An arginine projects from a helix of the target, a type II toxin-antitoxin system RelE/ParE family toxin from Parabacteroides. Near it lie a lysine and a hydrophobic patch that runs from the helix onto a neighboring strand and loops. The binder is a nanobody, numbered sequentially along its chain. All structures and effects described here are computed, not measured by experiment.

Target sequence: MAKIIEWTPTAQHNIEQITFFYQPLSSLYTAKLIRLLKASIDLLETNPQLGFVEPLLESCQVCFRSLVVGYYKIVYWIDRDIIYIAHIFDCRQSPDKLKEIAN

Starting nanobody, the first baseline: EVQLVESGGGLVQPGGSLRLSCAASGFTGIIAFAAWFRQAPGKEREFVAESLIGEPPEYGASVVGRFTMSRDDSKNTVYLQMNSLRAEDTAVYYCAAVLVGSRGPGLEYWGQGTLVTVSS

Predicted starting complex, target first:
Amino acid sequence: MAKIIEWTPTAQHNIEQITFFYQPLSSLYTAKLIRLLKASIDLLETNPQLGFVEPLLESCQVCFRSLVVGYYKIVYWIDRDIIYIAHIFDCRQSPDKLKEIAN
Amino acid sequence: EVQLVESGGGLVQPGGSLRLSCAASGFTGIIAFAAWFRQAPGKEREFVAESLIGEPPEYGASVVGRFTMSRDDSKNTVYLQMNSLRAEDTAVYYCAAVLVGSRGPGLEYWGQGTLVTVSS
């Protein structure tokens, strides 16, 4: 059965930051990147365990999963019929920044 | 090891048809994005078609109306049906894809190409 995707305010901000950063460099690239990220998130509706359990967040009470798309991790968790998109993380950053999501 | 393998190329007469396949192997997951490109001798690589999961395919101007891209996600395979072939369609055809759902990077992968020759 399909799940419902819910974007957290943080994930919405992440997608906006990606757009703001890349739009001046190439509007075509930015549009393709955003479409790819959103399409990959939508795959979770029927493939909720497509991402792997995130080892960097394993100490959290919530079981986070990550789906890697290019240089980004889509960090999410599943609660019943809802998938919450917690973060769209640029993997070129320090892994320590990913751990900050848990705090 | 993740591989994209194109197949279905060959020699065909003008007006004929071919169907190209691009299969992803060594991968457990989903093709989120796939595209076909072609390169004729002495020319730059040309965009042919693309498919983003959940959206209709988009086509290059030189092939729209003649080529149809499709997907079989259960087989991790994309197809290019090429109809009404012309001499200018002669090229090596390459498949590229973004694969998601593995623990490895979801980077862009490219096949080795398959030759299509349209000649009398």
């Amino acid at each position: 059965m399909a799940k419902i995707i819910e974007w957290t305010p943080t994930a919405q901000h992440n997608i906006e930051q990606i757009t703001f950063f890349y739009q001046p460099l190439s509007s075509l690239y930015t549009a393709k990147l955003i479409r790819l990220l959103k399409a990959s998130i939508d795959l979770l509706e029927t493939n909720p365990q497509l991402g792997f359990v995130e080892p960097l967040l394993e100490s959290c009470q919530v079981c986070f999963r990550s789906l890697v798309v290019g240089y980004y991790k889509i960090v999410y968790w599943i609660d019943r019929d809802i998938i919450y998109i917690a973060h769209i993380f640029d993997c070129r950053q320090s892994p320590d920044k990913l751990k900050e999501i848990a705090n | 090891e993740v591989q994209l393998v194109e197949s279905g190329g060959g020699l065909v007469q003008p007006g004929g048809s071919l169907r190209l396949s691009c299969a992803a192997s060594g991968f457990t997951g989903i093709i989120a994005f796939a595209a076909w490109f072609r390169q004729a001798p002495g020319k730059e690589r040309e965009f042919v078609a693309e498919s983003l999961i959940g959206e209709p395919p988009e086509y290059g101007a030189s092939v729209v109306g003649r080529f149809t891209m499709s997907r079989d996600d259960s087989k991790n395979t994309v197809y290019l049906q090429m109809n009404s072939l012309r001499a200018e369609d002669t090229a090596v055809y390459y498949c590229a894809a973004v694969l998601v759902g593995s623990r490895g990077p979801g980077l862009e992968y490219w096949g080795q190409g398959t030759l299509v020759t349209v000649s009398s």

## Mutant 1: G101P+G106A

In the binder's CDR3, Gly101 grazes target Leu50 and Leu67, and Gly106 forms a backbone hydrogen bond with target Gly70. The predicted affinity conferred by G101P+G106A trails the baseline's by far. No reliable binding mode emerges. Both swaps restrict the backbone, so the loop may need a shape that glycine permits.

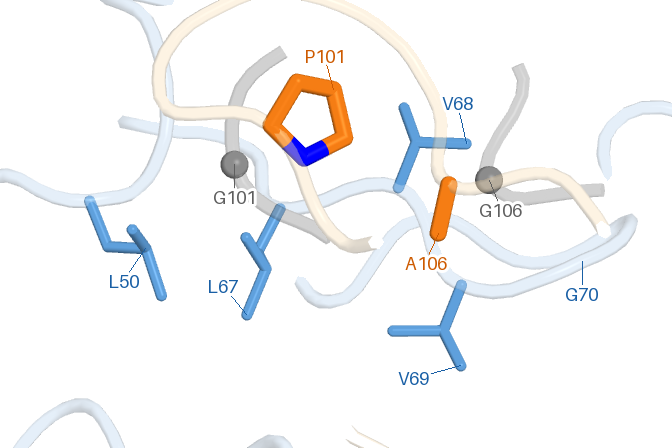
G101P+G106A laid onto the baseline pose near target Leu50, Leu67 and Gly70, with old side chains gray, new ones orange and target residues blue. Only one of the repeated predictions is pictured each time, with dashes for its possible hydrogen bonds; the text follows the consensus of the predictions, so the two can differ.

## Mutant 2: E50A+E58Q

Binder Glu50 and Glu58, in CDR2, form salt bridges with target Lys32 and Arg35, respectively. If E50A+E58Q were made, binding would probably be severely compromised. The mutant has no dependable pose. Removing two negative charges opposite a basic patch is a plausible cause, though their shares cannot be separated.

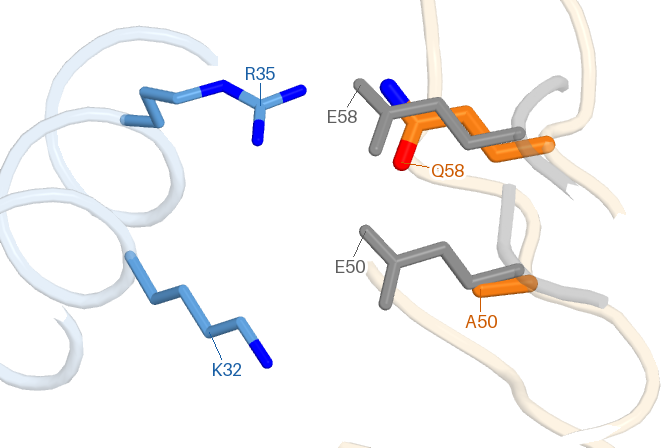
E50A+E58Q beside target Lys32 and Arg35.

## Mutant 3: G29L+V98F

Binder Gly29, in CDR1, brushes target Leu50, while Val98, in CDR3, rests against target Leu36. Against the baseline, G29L+V98F is predicted to leave the nanobody a much poorer binder. Its placement is uncertain. Both swaps add hydrophobic bulk, and either could crowd the fit.

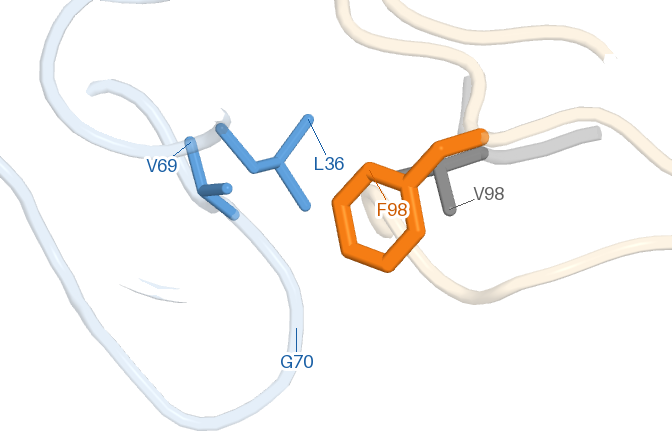
V98F near target Leu36, Val69 and Gly70.

## Mutant 4: G29R+G106I

Binder Gly29 sits at the edge of target Leu50, and Gly106 hydrogen-bonds to target Gly70. G29R+G106I appears highly detrimental to predicted binding. No convincing complex forms. The hydrogen bond requires two backbones to approach closely, which a branched isoleucine may hinder, but the arginine could also be responsible.

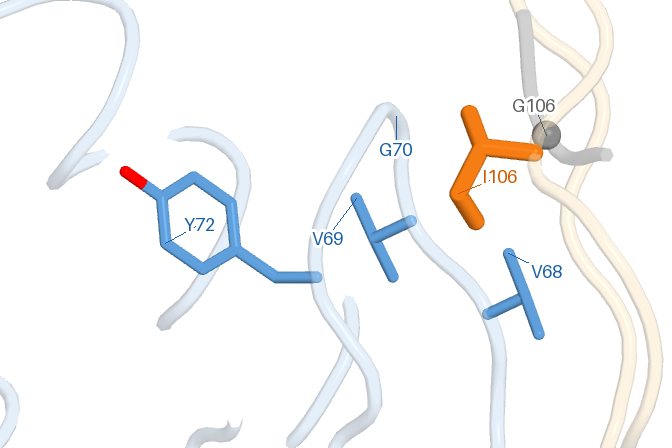
G106I laid onto the baseline pose near target Val68, Val69, Gly70 and Tyr72.

## Mutant 5: G101M

Binder Gly101 lies lightly against target Leu50 and Leu67. Under G101M, the interface is expected to become far weaker. The pose is unresolved. Methionine ordinarily suits a pair of leucines, so this single swap suggests either too little room or a backbone turn that needs glycine.

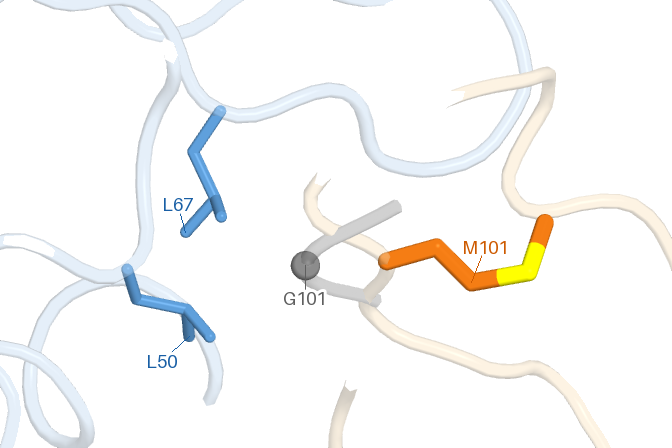
G101M near target Leu50 and Leu67.

## Mutant 6: A32M+E50P

Binder Ala32, in CDR1, just reaches target Leu36, Ser40 and Leu43, and Glu50 pairs with target Lys32. When A32M+E50P is introduced into the baseline, modelled binding is greatly weakened. No trustworthy pose remains. Proline removes a charge and may distort the strand leading into CDR2, so the result says little about methionine alone.

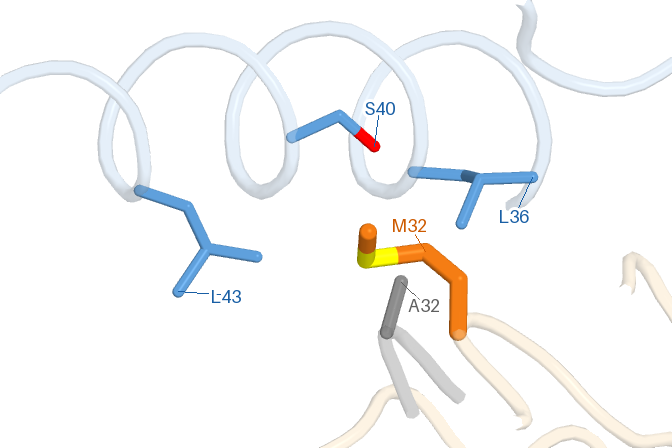
A32M facing target Leu36, Ser40 and Leu43.

## Mutant 7: E55F

Binder Glu55, in CDR2, forms a salt bridge with target Arg35. The computed affinity conferred by E55F falls far below the baseline's. The mutant finds no settled position. An aromatic ring can stack on arginine, but here it apparently cannot replace the carboxylate.

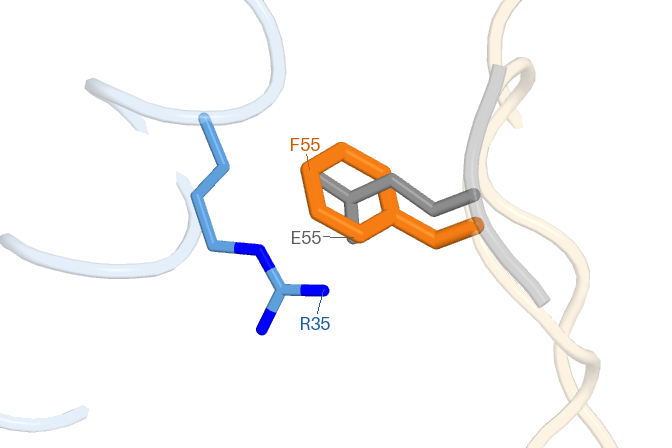
E55F beside target Arg35.

## Mutant 8: I30G+L107F

Binder Ile30, in CDR1, nestles against target Leu43 and Leu50, and Leu107, in CDR3, skims target Gly70. If I30G+L107F were made, binding would probably be badly impaired. The binding mode is unclear. Glycine likely leaves the two target leucines uncovered, although the larger ring at binder position 107 may contribute.

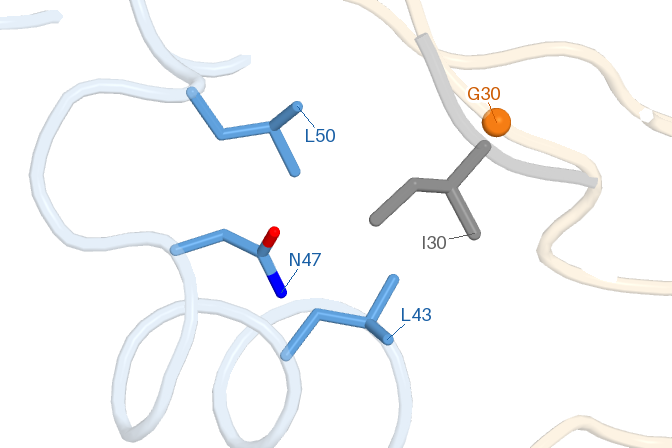
I30G laid onto the baseline pose near target Leu43, Asn47 and Leu50.

## Mutant 9: G101W

Binder Gly101 makes only glancing contact with target Leu50 and Leu67. Against the baseline, G101W is predicted to leave a far poorer binder. No credible pose is found. As with methionine, hydrophobic character does not seem to offset the extra bulk or lost backbone freedom.

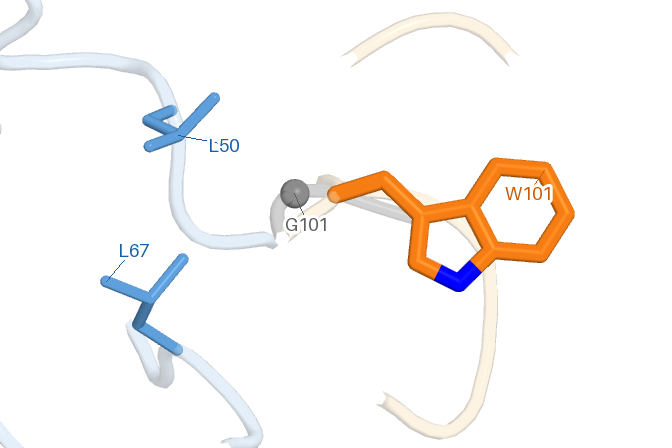
G101W near target Leu50 and Leu67.

## Mutant 10: S102Q+R103L

Two CDR3 residues meet target Phe52: Ser102 faintly, and Arg103 by lying against it. S102Q+R103L appears detrimental to predicted binding, though less so than the preceding mutants. The pose is again uncertain. Arginine's long, flat-tipped side chain may cover the ring better than leucine does, but the glutamine's effect is unknown.

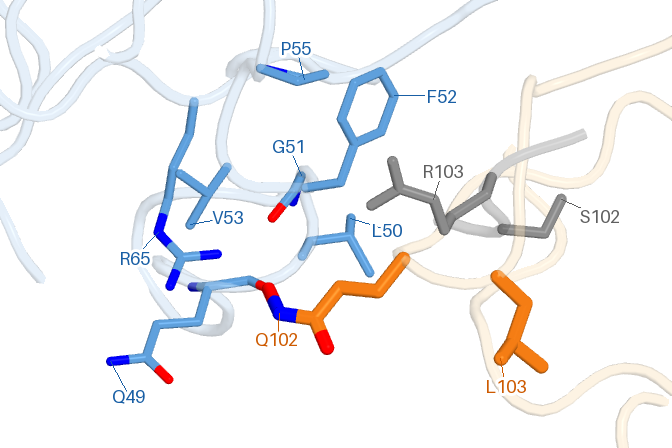
S102Q+R103L near target Leu50, Gly51, Phe52 and Pro55.

## Mutant 11: L52S+E58Y

In the binder's CDR2, Leu52 presses on target Arg35, Leu36 and Ala39, and Glu58 pairs with that arginine. Under L52S+E58Y, the interface is expected to become much weaker. There is no firm pose to inspect. A small polar serine probably gives up hydrophobic cover on the helix, though the tyrosine cannot be ruled out.

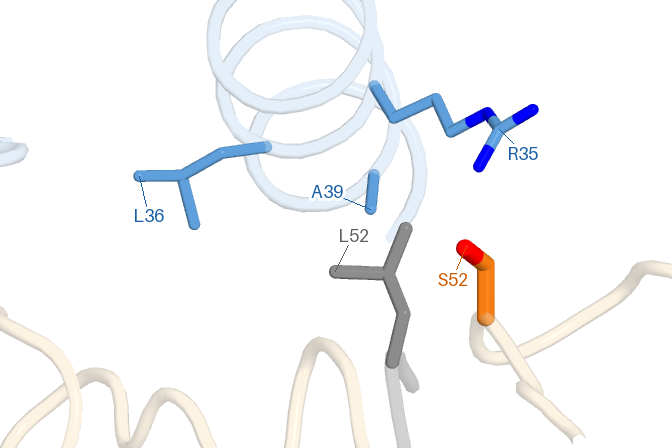
L52S facing target Arg35, Leu36 and Ala39.

## Mutant 12: A32L+I53T

Binder Ala32 is in marginal contact with target Leu36, Ser40 and Leu43, while Ile53, in CDR2, leans on Leu43. When A32L+I53T is introduced into the baseline, predicted binding is improved, and both swaps are carried forward.

Binder Leu32 now fits against target Leu36, Ala39 and Ser40, Thr53 keeps the contact with target Leu43, and binder Phe33 gains one with target Leu36. Three binder contacts lapse: Leu52 with target Leu36, Val100 with target Val69, and the Glu58 bridge to target Arg35. Leucine plausibly fills space that alanine left open, but neither swap is tested alone.

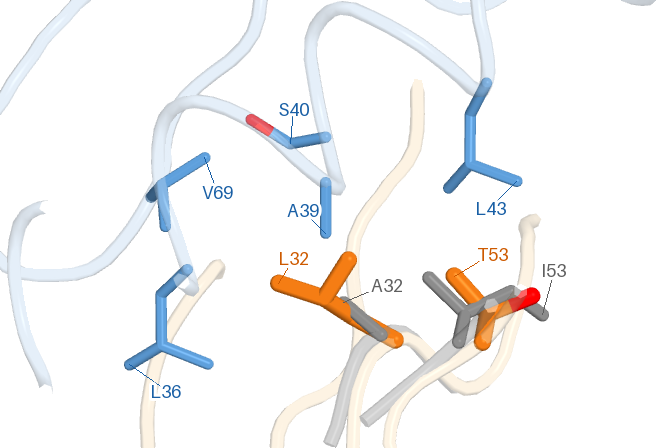
A32L+I53T against target Leu36, Ala39, Ser40 and Leu43.

## Mutant 13: P105L

Binder Pro105, in CDR3, only grazes target Val68. The predicted affinity conferred by P105L exceeds the baseline's, and the swap joins the baseline.

Leu105 makes no consistent contact with the target. Elsewhere, binder Leu32 reaches target Val69, and Glu58 regains its bridge to target Arg35. The benefit therefore looks indirect, perhaps because removing the proline ring lets the loop settle differently.

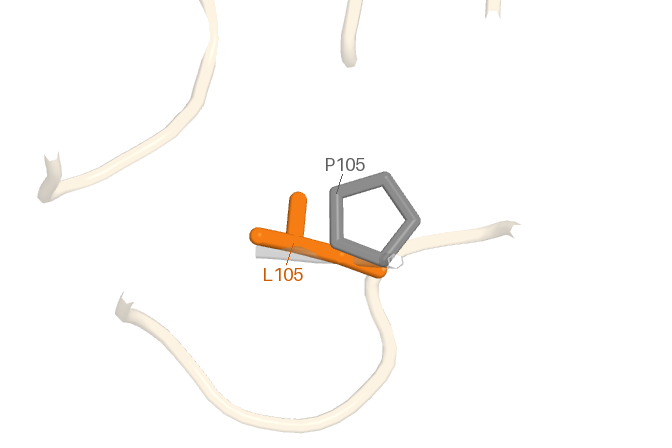
P105L, with no target residue close enough to be drawn.

## Mutant 14: G101M+S102T

In this baseline, binder Gly101 brushes target Leu50, Gly51, Phe52 and Leu67, and Ser102 just meets Phe52. If G101M+S102T were made, binding would probably be heavily compromised. No reliable pose results. G101M alone behaved similarly on the starting design, so it is the likelier cause.

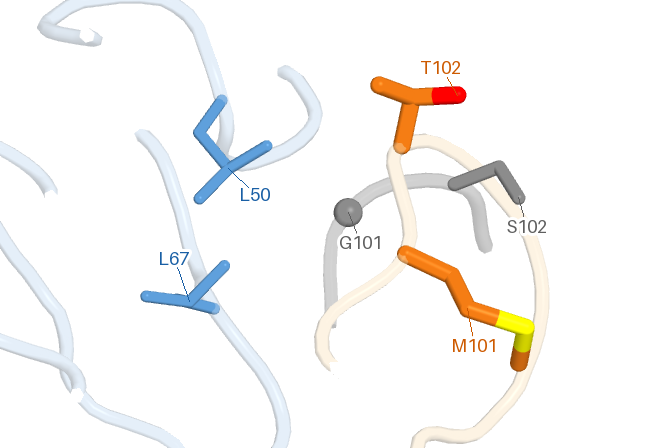
G101M+S102T near target Leu50 and Leu67.

## Mutant 15: G101R

Binder Gly101 sits just within reach of target Leu50, Gly51, Phe52 and Leu67. Against the baseline, G101R is predicted to leave a much poorer binder. Its position on the target is undefined. Charged and hydrophobic replacements fare alike, which points to space or backbone shape as the constraint.

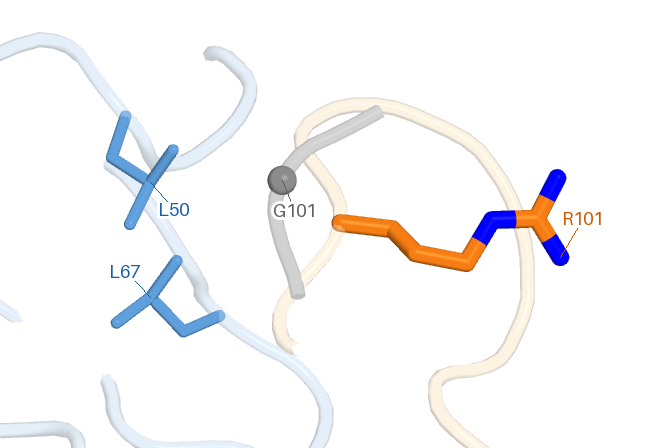
G101R near target Leu50 and Leu67.

## Mutant 16: T53V+E58W

Binder Thr53 contacts target Leu43, and Glu58 bridges to target Arg35. T53V+E58W appears beneficial to predicted binding, and both swaps are kept.

Binder Val53 stays against target Leu43, with a methyl replacing threonine's hydroxyl, which should suit that nonpolar neighbor. Trp58 has no lasting target contact, but binder Glu50 now pairs with target Arg35. That may compensate for the lost bridge, although neither swap can be credited separately.

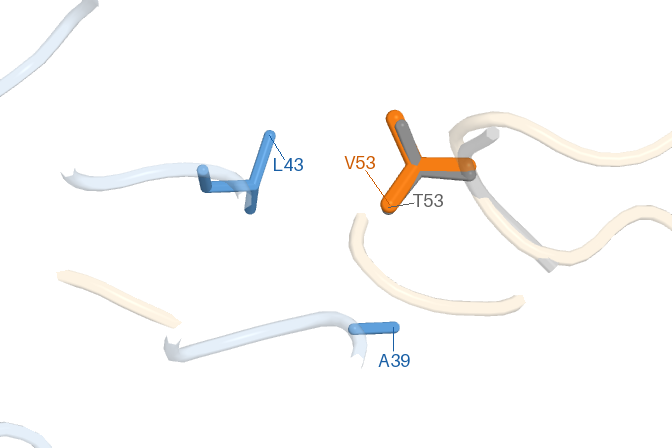
T53V beside target Ala39 and Leu43.

## The resulting design

The best design overall is mutant 16, which carries A32L+I53V+E58W+P105L relative to the start. It is predicted to bind far better than the starting nanobody, with moderate confidence in its modelled interface.

Final sequence: EVQLVESGGGLVQPGGSLRLSCAASGFTGIILFAAWFRQAPGKEREFVAESLVGEPPWYGASVVGRFTMSRDDSKNTVYLQMNSLRAEDTAVYYCAAVLVGSRGLGLEYWGQGTLVTVSS

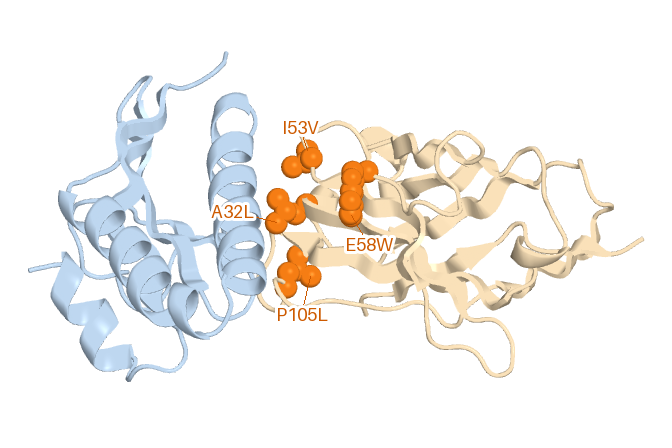
The whole final complex, with the target pale blue, the binder pale orange and the side chains that differ from the start as orange spheres.

## What this target wants

The predictions favor hydrophobic cover along the target's helix. Binder Leu32 spans target Leu36, Ala39 and Ser40 and reaches Val69 on the strand, while binder Phe33 lies on target Lys32 and Leu36. Binder Ile30 covers target Leu43, Asn47 and Leu50. From CDR2, Leu52 meets target Arg35 and Ala39, and Val53 meets target Leu43.

They also favor acidic partners for target Arg35, supplied by binder Glu50 and Glu55. Glu55 has the more direct support, since it was replaced on its own, whereas the acid at position 58 seems dispensable in the final setting.

In CDR3, the favored arrangement keeps Gly101, with Arg103 against target Phe52 and the Gly106 backbone bonded to target Gly70, which binder Leu107 also touches. Leucine is preferred to proline at position 105, despite making no steady contact.

The clearest things to avoid are a bulky side chain at binder position 101 and phenylalanine in place of Glu55. Paired swaps also caution, less directly, against replacing Gly29, Gly106, Glu50 or Arg103, shrinking Ile30 or Leu52, and enlarging Val98. A light contact does not by itself mean there is room to grow: the predictions accommodate leucine in place of the binder's Ala32, but none of the replacements tried for Gly101.